Antibody substitutions against UPF0102 protein GX325_05335

The target is UPF0102 protein GX325_05335 from Bacillota: MTIWKKRLGKKGEDYAAEYLKGIGYKVICRNYTCGLGEIDLIAIDRRVTIFVEVRSHSSVKYGLPQESVTRRKQHKLRQVAWNYLIAHGKTDSSCRFDVIGILFDKNERVSKLEHIINAF

The starting antibody Fv, with heavy (HC) and light (LC) chains each numbered sequentially: VH: EVQLVQSGAEVKKPGESLKISCQAFGYTSDKARDEWIRQMPGQGLEWIGLILIFFNVSNYNENFKGQATLSADKSSSTAYLQWSSLKASDTAMYFCARVDFGDSDNLVAEYWGQGTMVTVSS VL: DVVMTQTPLSLPVTPGEPASISCTSGQSLLDFDEENLLHWYLQKPGQSPKLLIYKASNRESGVPDRFSGSGSGTDFTLKISRVEAEDVGVYFCSQNFSIQTTFGQGTKLEIK

Computed backbone of the complex, before any changes:
Amino acid sequence: MTIWKKRLGKKGEDYAAEYLKGIGYKVICRNYTCGLGEIDLIAIDRRVTIFVEVRSHSSVKYGLPQESVTRRKQHKLRQVAWNYLIAHGKTDSSCRFDVIGILFDKNERVSKLEHIINAF
Amino acid sequence: EVQLVQSGAEVKKPGESLKISCQAFGYTSDKARDEWIRQMPGQGLEWIGLILIFFNVSNYNENFKGQATLSADKSSSTAYLQWSSLKASDTAMYFCARVDFGDSDNLVAEYWGQGTMVTVSS
Amino acid sequence: DVVMTQTPLSLPVTPGEPASISCTSGQSLLDFDEENLLHWYLQKPGQSPKLLIYKASNRESGVPDRFSGSGSGTDFTLKISRVEAEDVGVYFCSQNFSIQTTFGQGTKLEIK
Repeated sequence: MTIWKKRLGKKGEDYAAEYLKGIGYKVICRNYTCGLGEIDLIAIDRRVTIFVEVRSHSSVKYGLPQESVTRRKQHKLRQVAWNYLIAHGKTDSSCRFDVIGILFDKNERVSKLEHIINAF
Repeated sequence: EVQLVQSGAEVKKPGESLKISCQAFGYTSDKARDEWIRQMPGQGLEWIGLILIFFNVSNYNENFKGQATLSADKSSSTAYLQWSSLKASDTAMYFCARVDFGDSDNLVAEYWGQGTMVTVSS
Repeated sequence: DVVMTQTPLSLPVTPGEPASISCTSGQSLLDFDEENLLHWYLQKPGQSPKLLIYKASNRESGVPDRFSGSGSGTDFTLKISRVEAEDVGVYFCSQNFSIQTTFGQGTKLEIK
């Protein structure tokens, strides 16, 4: 992964985190990592734990975010999410998976944000 | 301290469209959310929707999807409510309100515009 | 759609006497942090609504201490210990537990 792609991904995650706060979610963890993988953002919407995958793009239109998240990746994200829930004593709480797609223009400014609730 | 100033009262005929503005004066952060609420004469408050001005992202009351459109001009800190094909039952006072979500986690509208009276009659 | 029900809808009060307004939610408004996402507004005649109480019991800056809020979950109360002439108007409870904000029907407080 190139340095500029890593920078763009970081910018996308920061932008998504502020967006989530704007719609009333509390962002409680960023880049949660375990041996099974990583979750970009974890947020709370009242009493629902939300695991968020952030997808940043620079020049290509994208389809529905859930269509670009493979079944294999979905499985890994569910495993990482379960690891989080066990570690924090939240296995009995409601949870869901959201995808946020962010398109950047040539000046690295956001031109589009799409939030797919309950994407998988 | 933020002050919200809305455009003036309008008299419309059924089938016409509406566009009202809400401009913020004073210091505001880019962590601001504008909400739109209407109040029919002698009745309660109805939430229309919200717009995150910096993100240009809107959420609507399901009852008003397809009728209400929210937009914003970030450079002037102005939000707009557009309403297509007005009916007499859309006669109401239309308010904008602002939430600063960077300053507080209560996410409650602290600042309200003065309201824009819209009358729809033949 | 979270239904908010206020009682009474009309509240005539003698100046200096207490007043109490009830608000009931169709579902619990208690979030993960054990905060109640229930708020109270006053709309004085000819004015925009103004925030009085947020998160059930917290007075907004500049609101007199004769106003107090209480309750949790689904049942909430706004109390005015001694009603003054300037308290006339319509009181609304509101919830923002869901993305779609809803309001109670309003309680019109009037001086007898």

All structures and binding outcomes here are computed predictions, not laboratory measurements.

HC L52 rests against target Y19 and G22, and HC F101 against target K21 and G22. Would L to Q at position 52, with F to W at position 101, tighten or loosen the grip? Loosen it greatly, the prediction says. No reliable pose emerges, so contacts offer no explanation, though added polarity or bulk may fit poorly near target G22. The starting design remains the baseline.

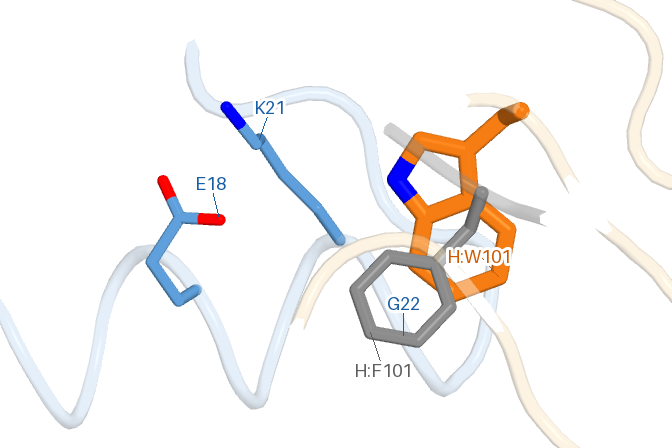
HC F to W at position 101, overlaid on the baseline pose near target E18, K21 and G22, with the old side chain gray, the new orange and the target blue. Here and below, any dashes link polar atoms that lie close in one sampled model; the text follows the consensus of the predictions, so the two can differ.

LC F32 touches target I44 and R47 and shares a backbone hydrogen bond with R46. Is F to Y at LC position 32, with L to G at HC position 52, beneficial, detrimental or neutral? Strongly detrimental, as modelled. The pose shifts: HC G52 bonds backbone to backbone with target G22, and LC Y32 meets target I44 and K90. Glycine probably sacrifices useful packing against target Y19.

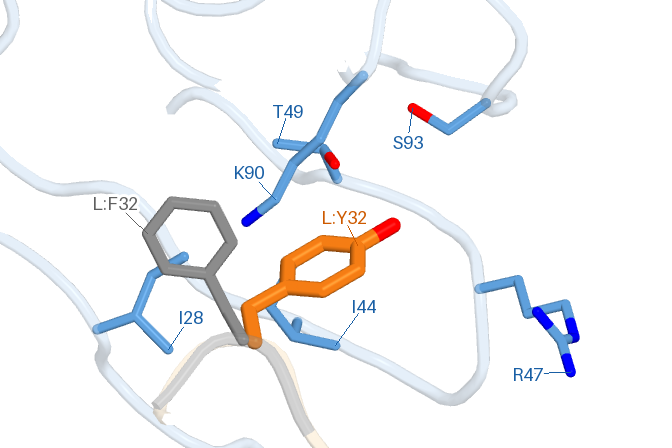
LC F to Y at position 32, with the baseline overlaid on the new pose, near target I44, R47 and K90.

HC F55 contacts target Y15, E18 and Y19, while LC D33 forms a salt bridge with target K26. Does F to R at HC position 55, with D to R at LC position 33, make a better binder? No, a far worse one is predicted, with no trustworthy pose. One arginine plausibly disrupts aromatic packing while the other repels the lysine.

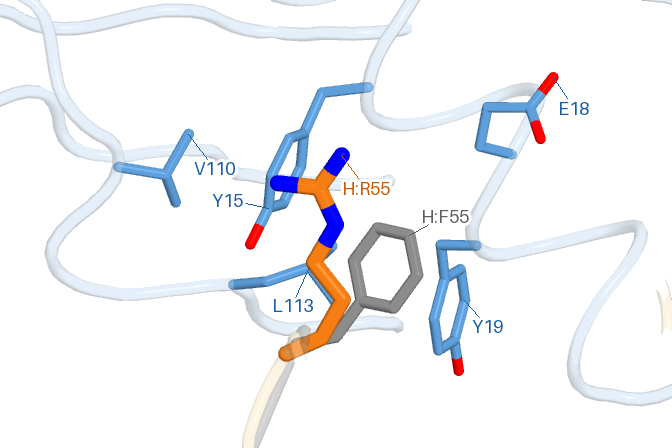
HC F to R at position 55, overlaid on the baseline pose near target Y15, E18 and Y19.

The backbone of LC L30 hydrogen-bonds to target R47, which LC F32 also touches. Would L to Q at position 30, with F to Y at position 32, tighten or loosen the grip? Tighten it, by prediction, and this candidate becomes the baseline. LC Y32 lies against target K26 and I44, LC Q30 has no lasting partner, and HC F54 gains target V110. Contacts with target R46 are lost, so the improvement has no obvious explanation. It does suggest that glycine was the problem in the earlier pairing with LC Y32.

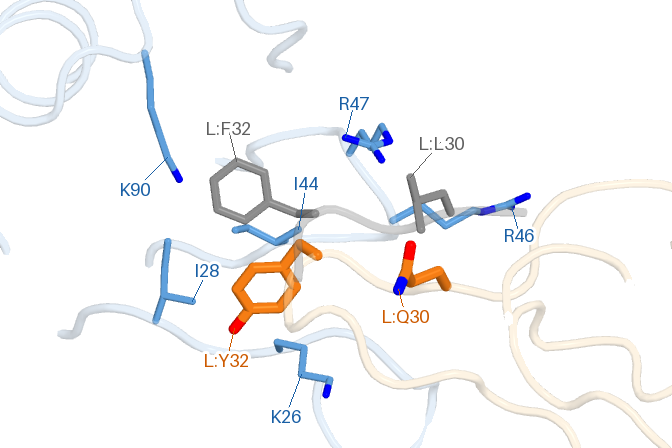
LC F to Y at position 32 and L to Q at position 30, near target K26, I44, R46 and R47.

HC F101 touches target K21 and G22, with a backbone hydrogen bond to K21, and LC Y32 sits on target K26 and I44. Which label fits F to Y at HC position 101 with Y to L at LC position 32: beneficial, detrimental or neutral? Beneficial, as computed, and both join the baseline. HC Y101 keeps the packing, while LC L32 contacts target I44 and R47 and restores the backbone bond with R46. LC D31 and L37 also reach target R46, and LC E35 pairs with target K26. The smaller leucine may let its loop settle closer, although either substitution could be responsible.

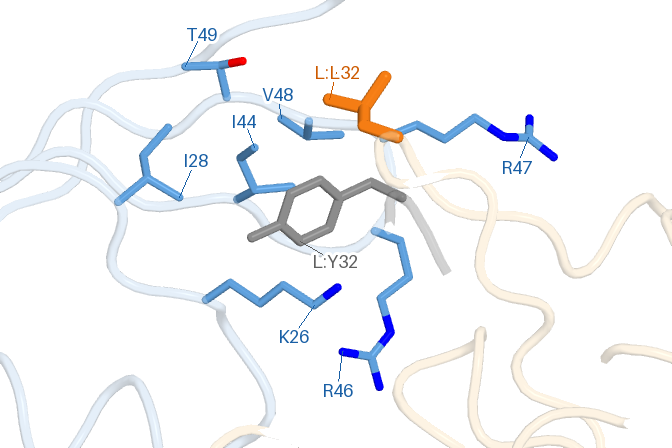
LC Y to L at position 32, near target K26, I44, R46 and R47.

HC F55 now spans target Y15, E18, Y19 and L113, whereas LC L29 has no regular partner. Does F to P at HC position 55, with L to K at LC position 29, improve the binder? No, predicted binding is far worse. The pose moves, the proline retains only target Y19 and L113, and the lysine stays unengaged. Proline probably covers too little surface and may distort its loop.

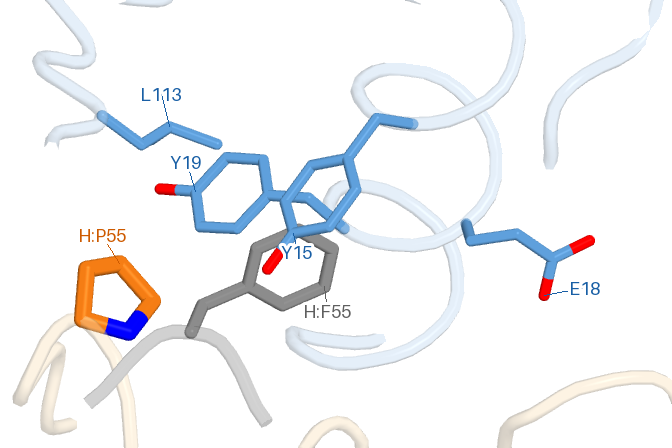
HC F to P at position 55, near target Y15, E18, Y19 and L113.

LC D31 pairs with target K26 and leans on R46. Would D to E at LC position 31, with F to I at HC position 55, tighten or loosen the grip? Loosen it, in the model. Glutamate keeps aspartate's contacts, but isoleucine reaches only target Y15 and Y19, and LC E35 loses its salt bridge. Hydrophobicity alone may not replace a broad, flat ring.

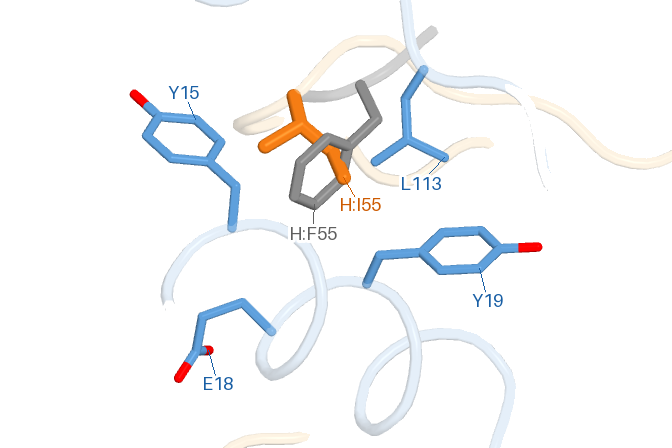
HC F to I at position 55, near target Y15, E18, Y19 and L113.

HC Y101 lies over target K21 and G22. Is Y to D at HC position 101, with F to V at HC position 55, beneficial, detrimental or neutral? Highly detrimental, by prediction. Valine touches target Y15, V110 and L113 but misses E18 and Y19. Aspartate lands near target E18, where like charges probably repel.

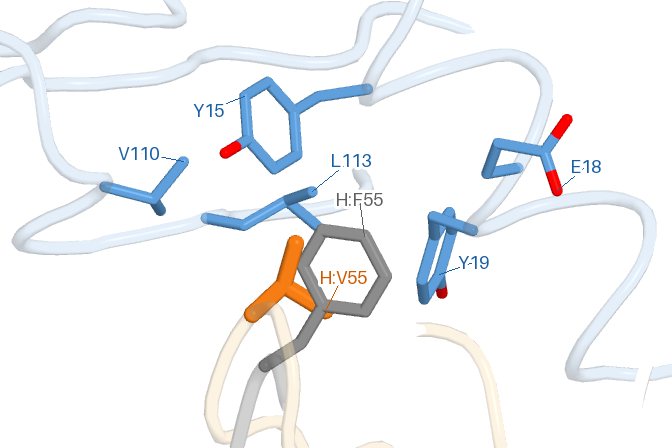
HC F to V at position 55, near target Y15, Y19, V110 and L113.

HC F54 touches target Y15, while LC F97 lies against target R46 and R47 and makes a backbone hydrogen bond to R46. Does F to L at HC position 54, with F to Q at LC position 97, make a better binder? No, a worse one is expected. Leucine still meets target Y15, but glutamine only grazes target R46. Losing the ring against the arginines is a plausible cause.

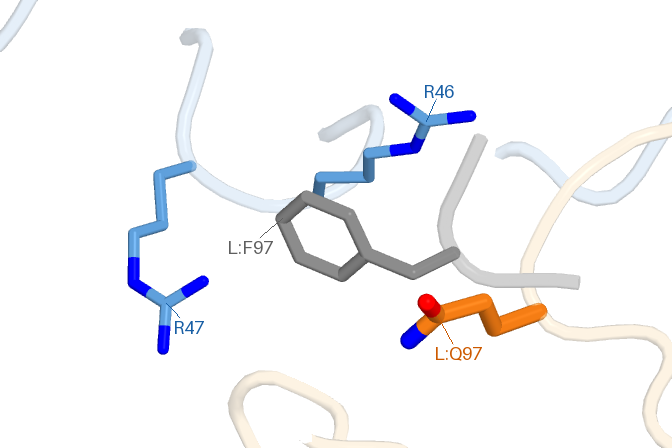
LC F to Q at position 97, near target R46 and R47.

LC E35 forms a salt bridge with target K26, and HC Y101 covers target K21 and G22. Would E to G at LC position 35, with Y to F at HC position 101, tighten or loosen the grip? Loosen it sharply, as modelled. Phenylalanine keeps the packing, but glycine has no stable contact. LC E34 takes up target K26, LC D31 switches its salt bridge to target R46, and LC L32 leaves target I44. Glycine may unsettle this acidic loop, though the missing tyrosine hydroxyl could also matter.

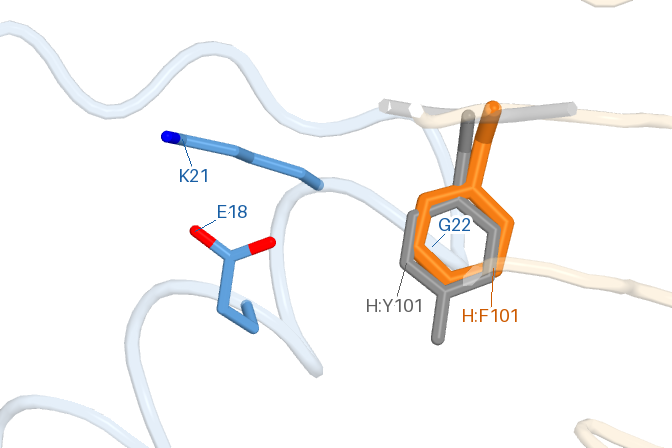
HC Y to F at position 101, near target E18, K21 and G22.

LC L29 makes no lasting contact, while LC L32 touches target I44 and R47 and bonds to the R46 backbone. Is L to I at both positions beneficial, detrimental or neutral? About neutral, by prediction, so the baseline stands. LC I29 remains unengaged and LC I32 keeps only target I44. The contacts do not explain why these losses cost so little.

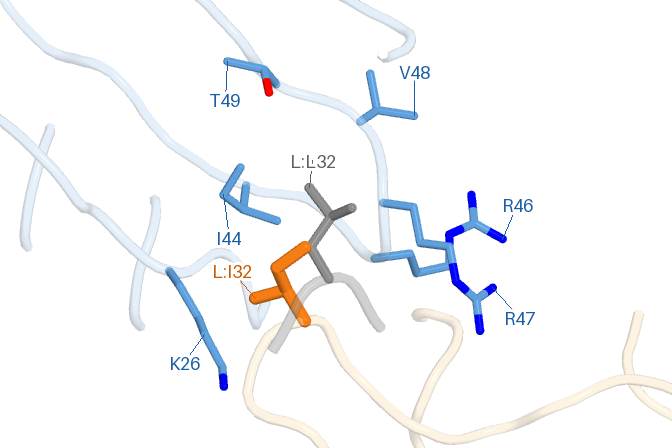
LC L to I at position 32, near target I44, R46 and R47.

HC L52 nestles against target Y19, G22 and I23, and LC F97 against target R46 and R47. Does L to W at HC position 52, with F to D at LC position 97, improve the binder? No, it is computed to be far worse, and its placement is uncertain. Tryptophan may crowd the target helix, and aspartate's charge may not compensate for the lost ring.

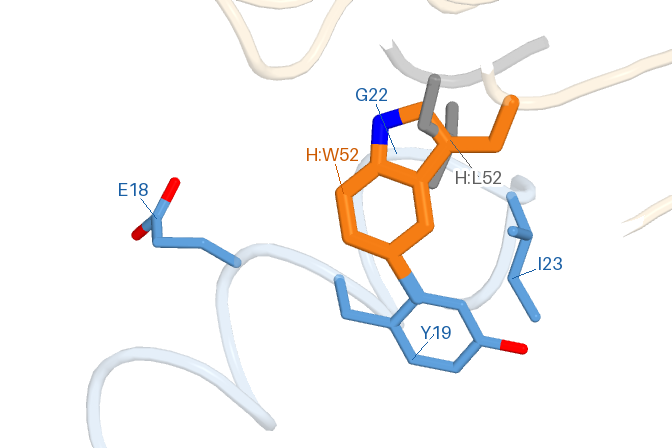
HC L to W at position 52, overlaid on the baseline pose near target Y19, G22 and I23.

LC D33 pairs with target K26, while HC Y101 rests on target K21 and G22. Would D to Y at LC position 33, with Y to Q at HC position 101, tighten or loosen the grip? Loosen it greatly, the model suggests. The new tyrosine touches target K26, I28 and I44, but glutamine finds no consistent partner. The added packing probably cannot repay losing both a salt bridge and an aromatic contact.

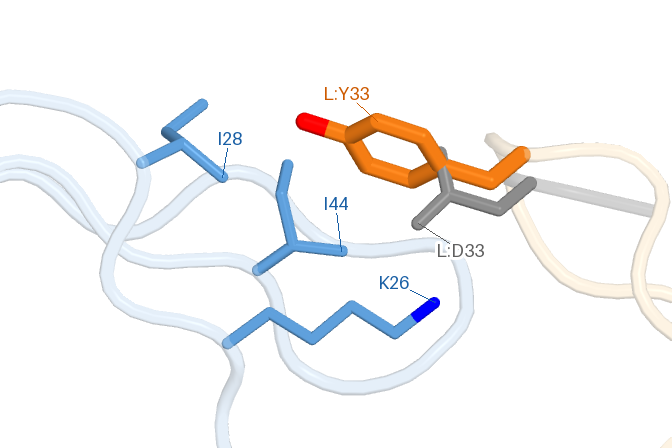
LC D to Y at position 33, near target K26, I28 and I44.

HC R33 hydrogen-bonds to the backbone of target G22, and LC L37 touches target R46. Which label fits R to T at HC position 33 with L to E at LC position 37: beneficial, detrimental or neutral? Severely detrimental, as predicted. No dependable pose shows why, but threonine is probably too short to keep arginine's bond.

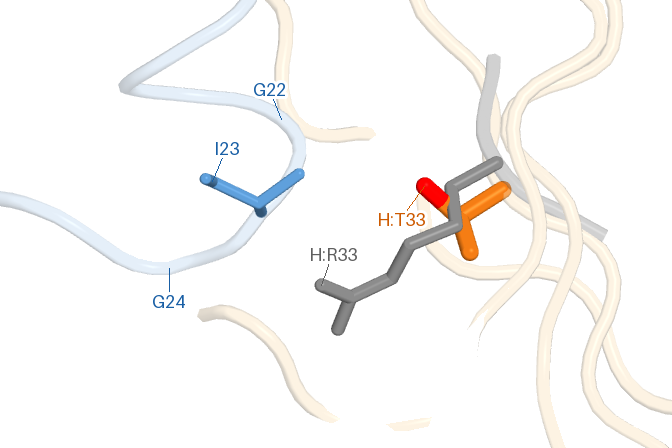
HC R to T at position 33, near target G22, I23 and G24.

HC N59 only brushes target I23, while HC F55 covers target Y15, E18, Y19 and L113. Does N to E at position 59, with F to P at position 55, make a better binder? No, a far worse one is predicted. Glutamate holds no contact, proline just skims target Y15 and L113, and HC V57 loses target L113. Lost aromatic packing again seems the likely cause.

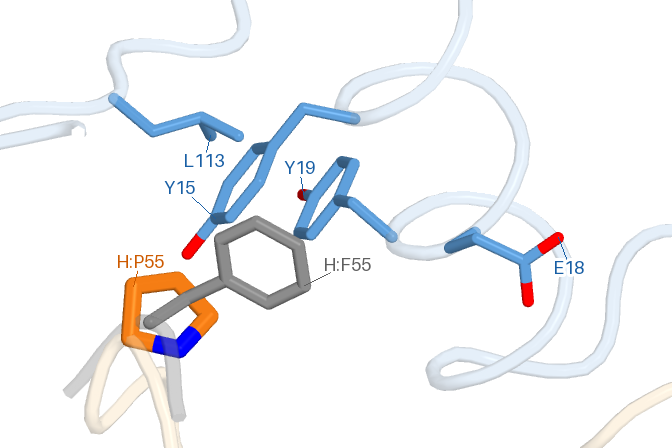
HC F to P at position 55, near target Y15, E18, Y19 and L113.

The best design overall carries F to Y at HC position 101, L to Q at LC position 30 and F to L at LC position 32, and is predicted to bind far better than the start: VH: EVQLVQSGAEVKKPGESLKISCQAFGYTSDKARDEWIRQMPGQGLEWIGLILIFFNVSNYNENFKGQATLSADKSSSTAYLQWSSLKASDTAMYFCARVDYGDSDNLVAEYWGQGTMVTVSS VL: DVVMTQTPLSLPVTPGEPASISCTSGQSLQDLDEENLLHWYLQKPGQSPKLLIYKASNRESGVPDRFSGSGSGTDFTLKISRVEAEDVGVYFCSQNFSIQTTFGQGTKLEIK

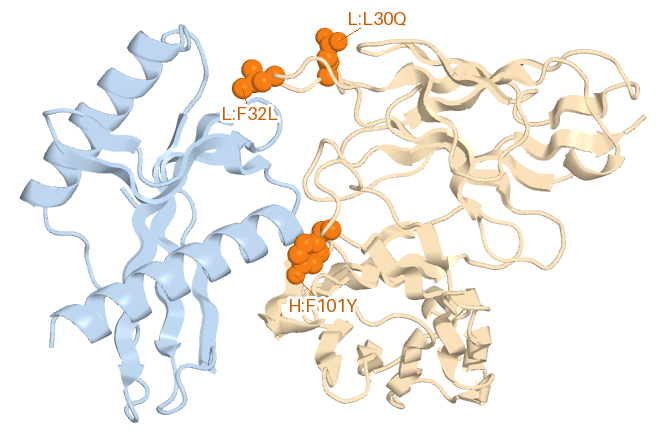
The final complex, with the target pale blue, the binder pale orange and side chains that differ from the start as orange spheres.

Because substitutions come in pairs, single-position preferences remain inferences. Along the target helix from Y15 to I23, the predictions favor phenylalanine at HC 55, a medium-sized leucine at HC 52, tyrosine at HC 101, and a long hydrogen-bond donor, arginine, at HC 33. Around target K26, they favor acidic side chains at LC 31, 33 and 35. Against target I44, R46 and R47, they favor leucine or isoleucine at LC 32 and phenylalanine at LC 97, supported by backbone hydrogen bonds. They argue against removing the rings at HC 55, HC 101 or LC 97, putting tiny, polar or bulky residues at HC 52, and placing like charges beside target E18 or K26.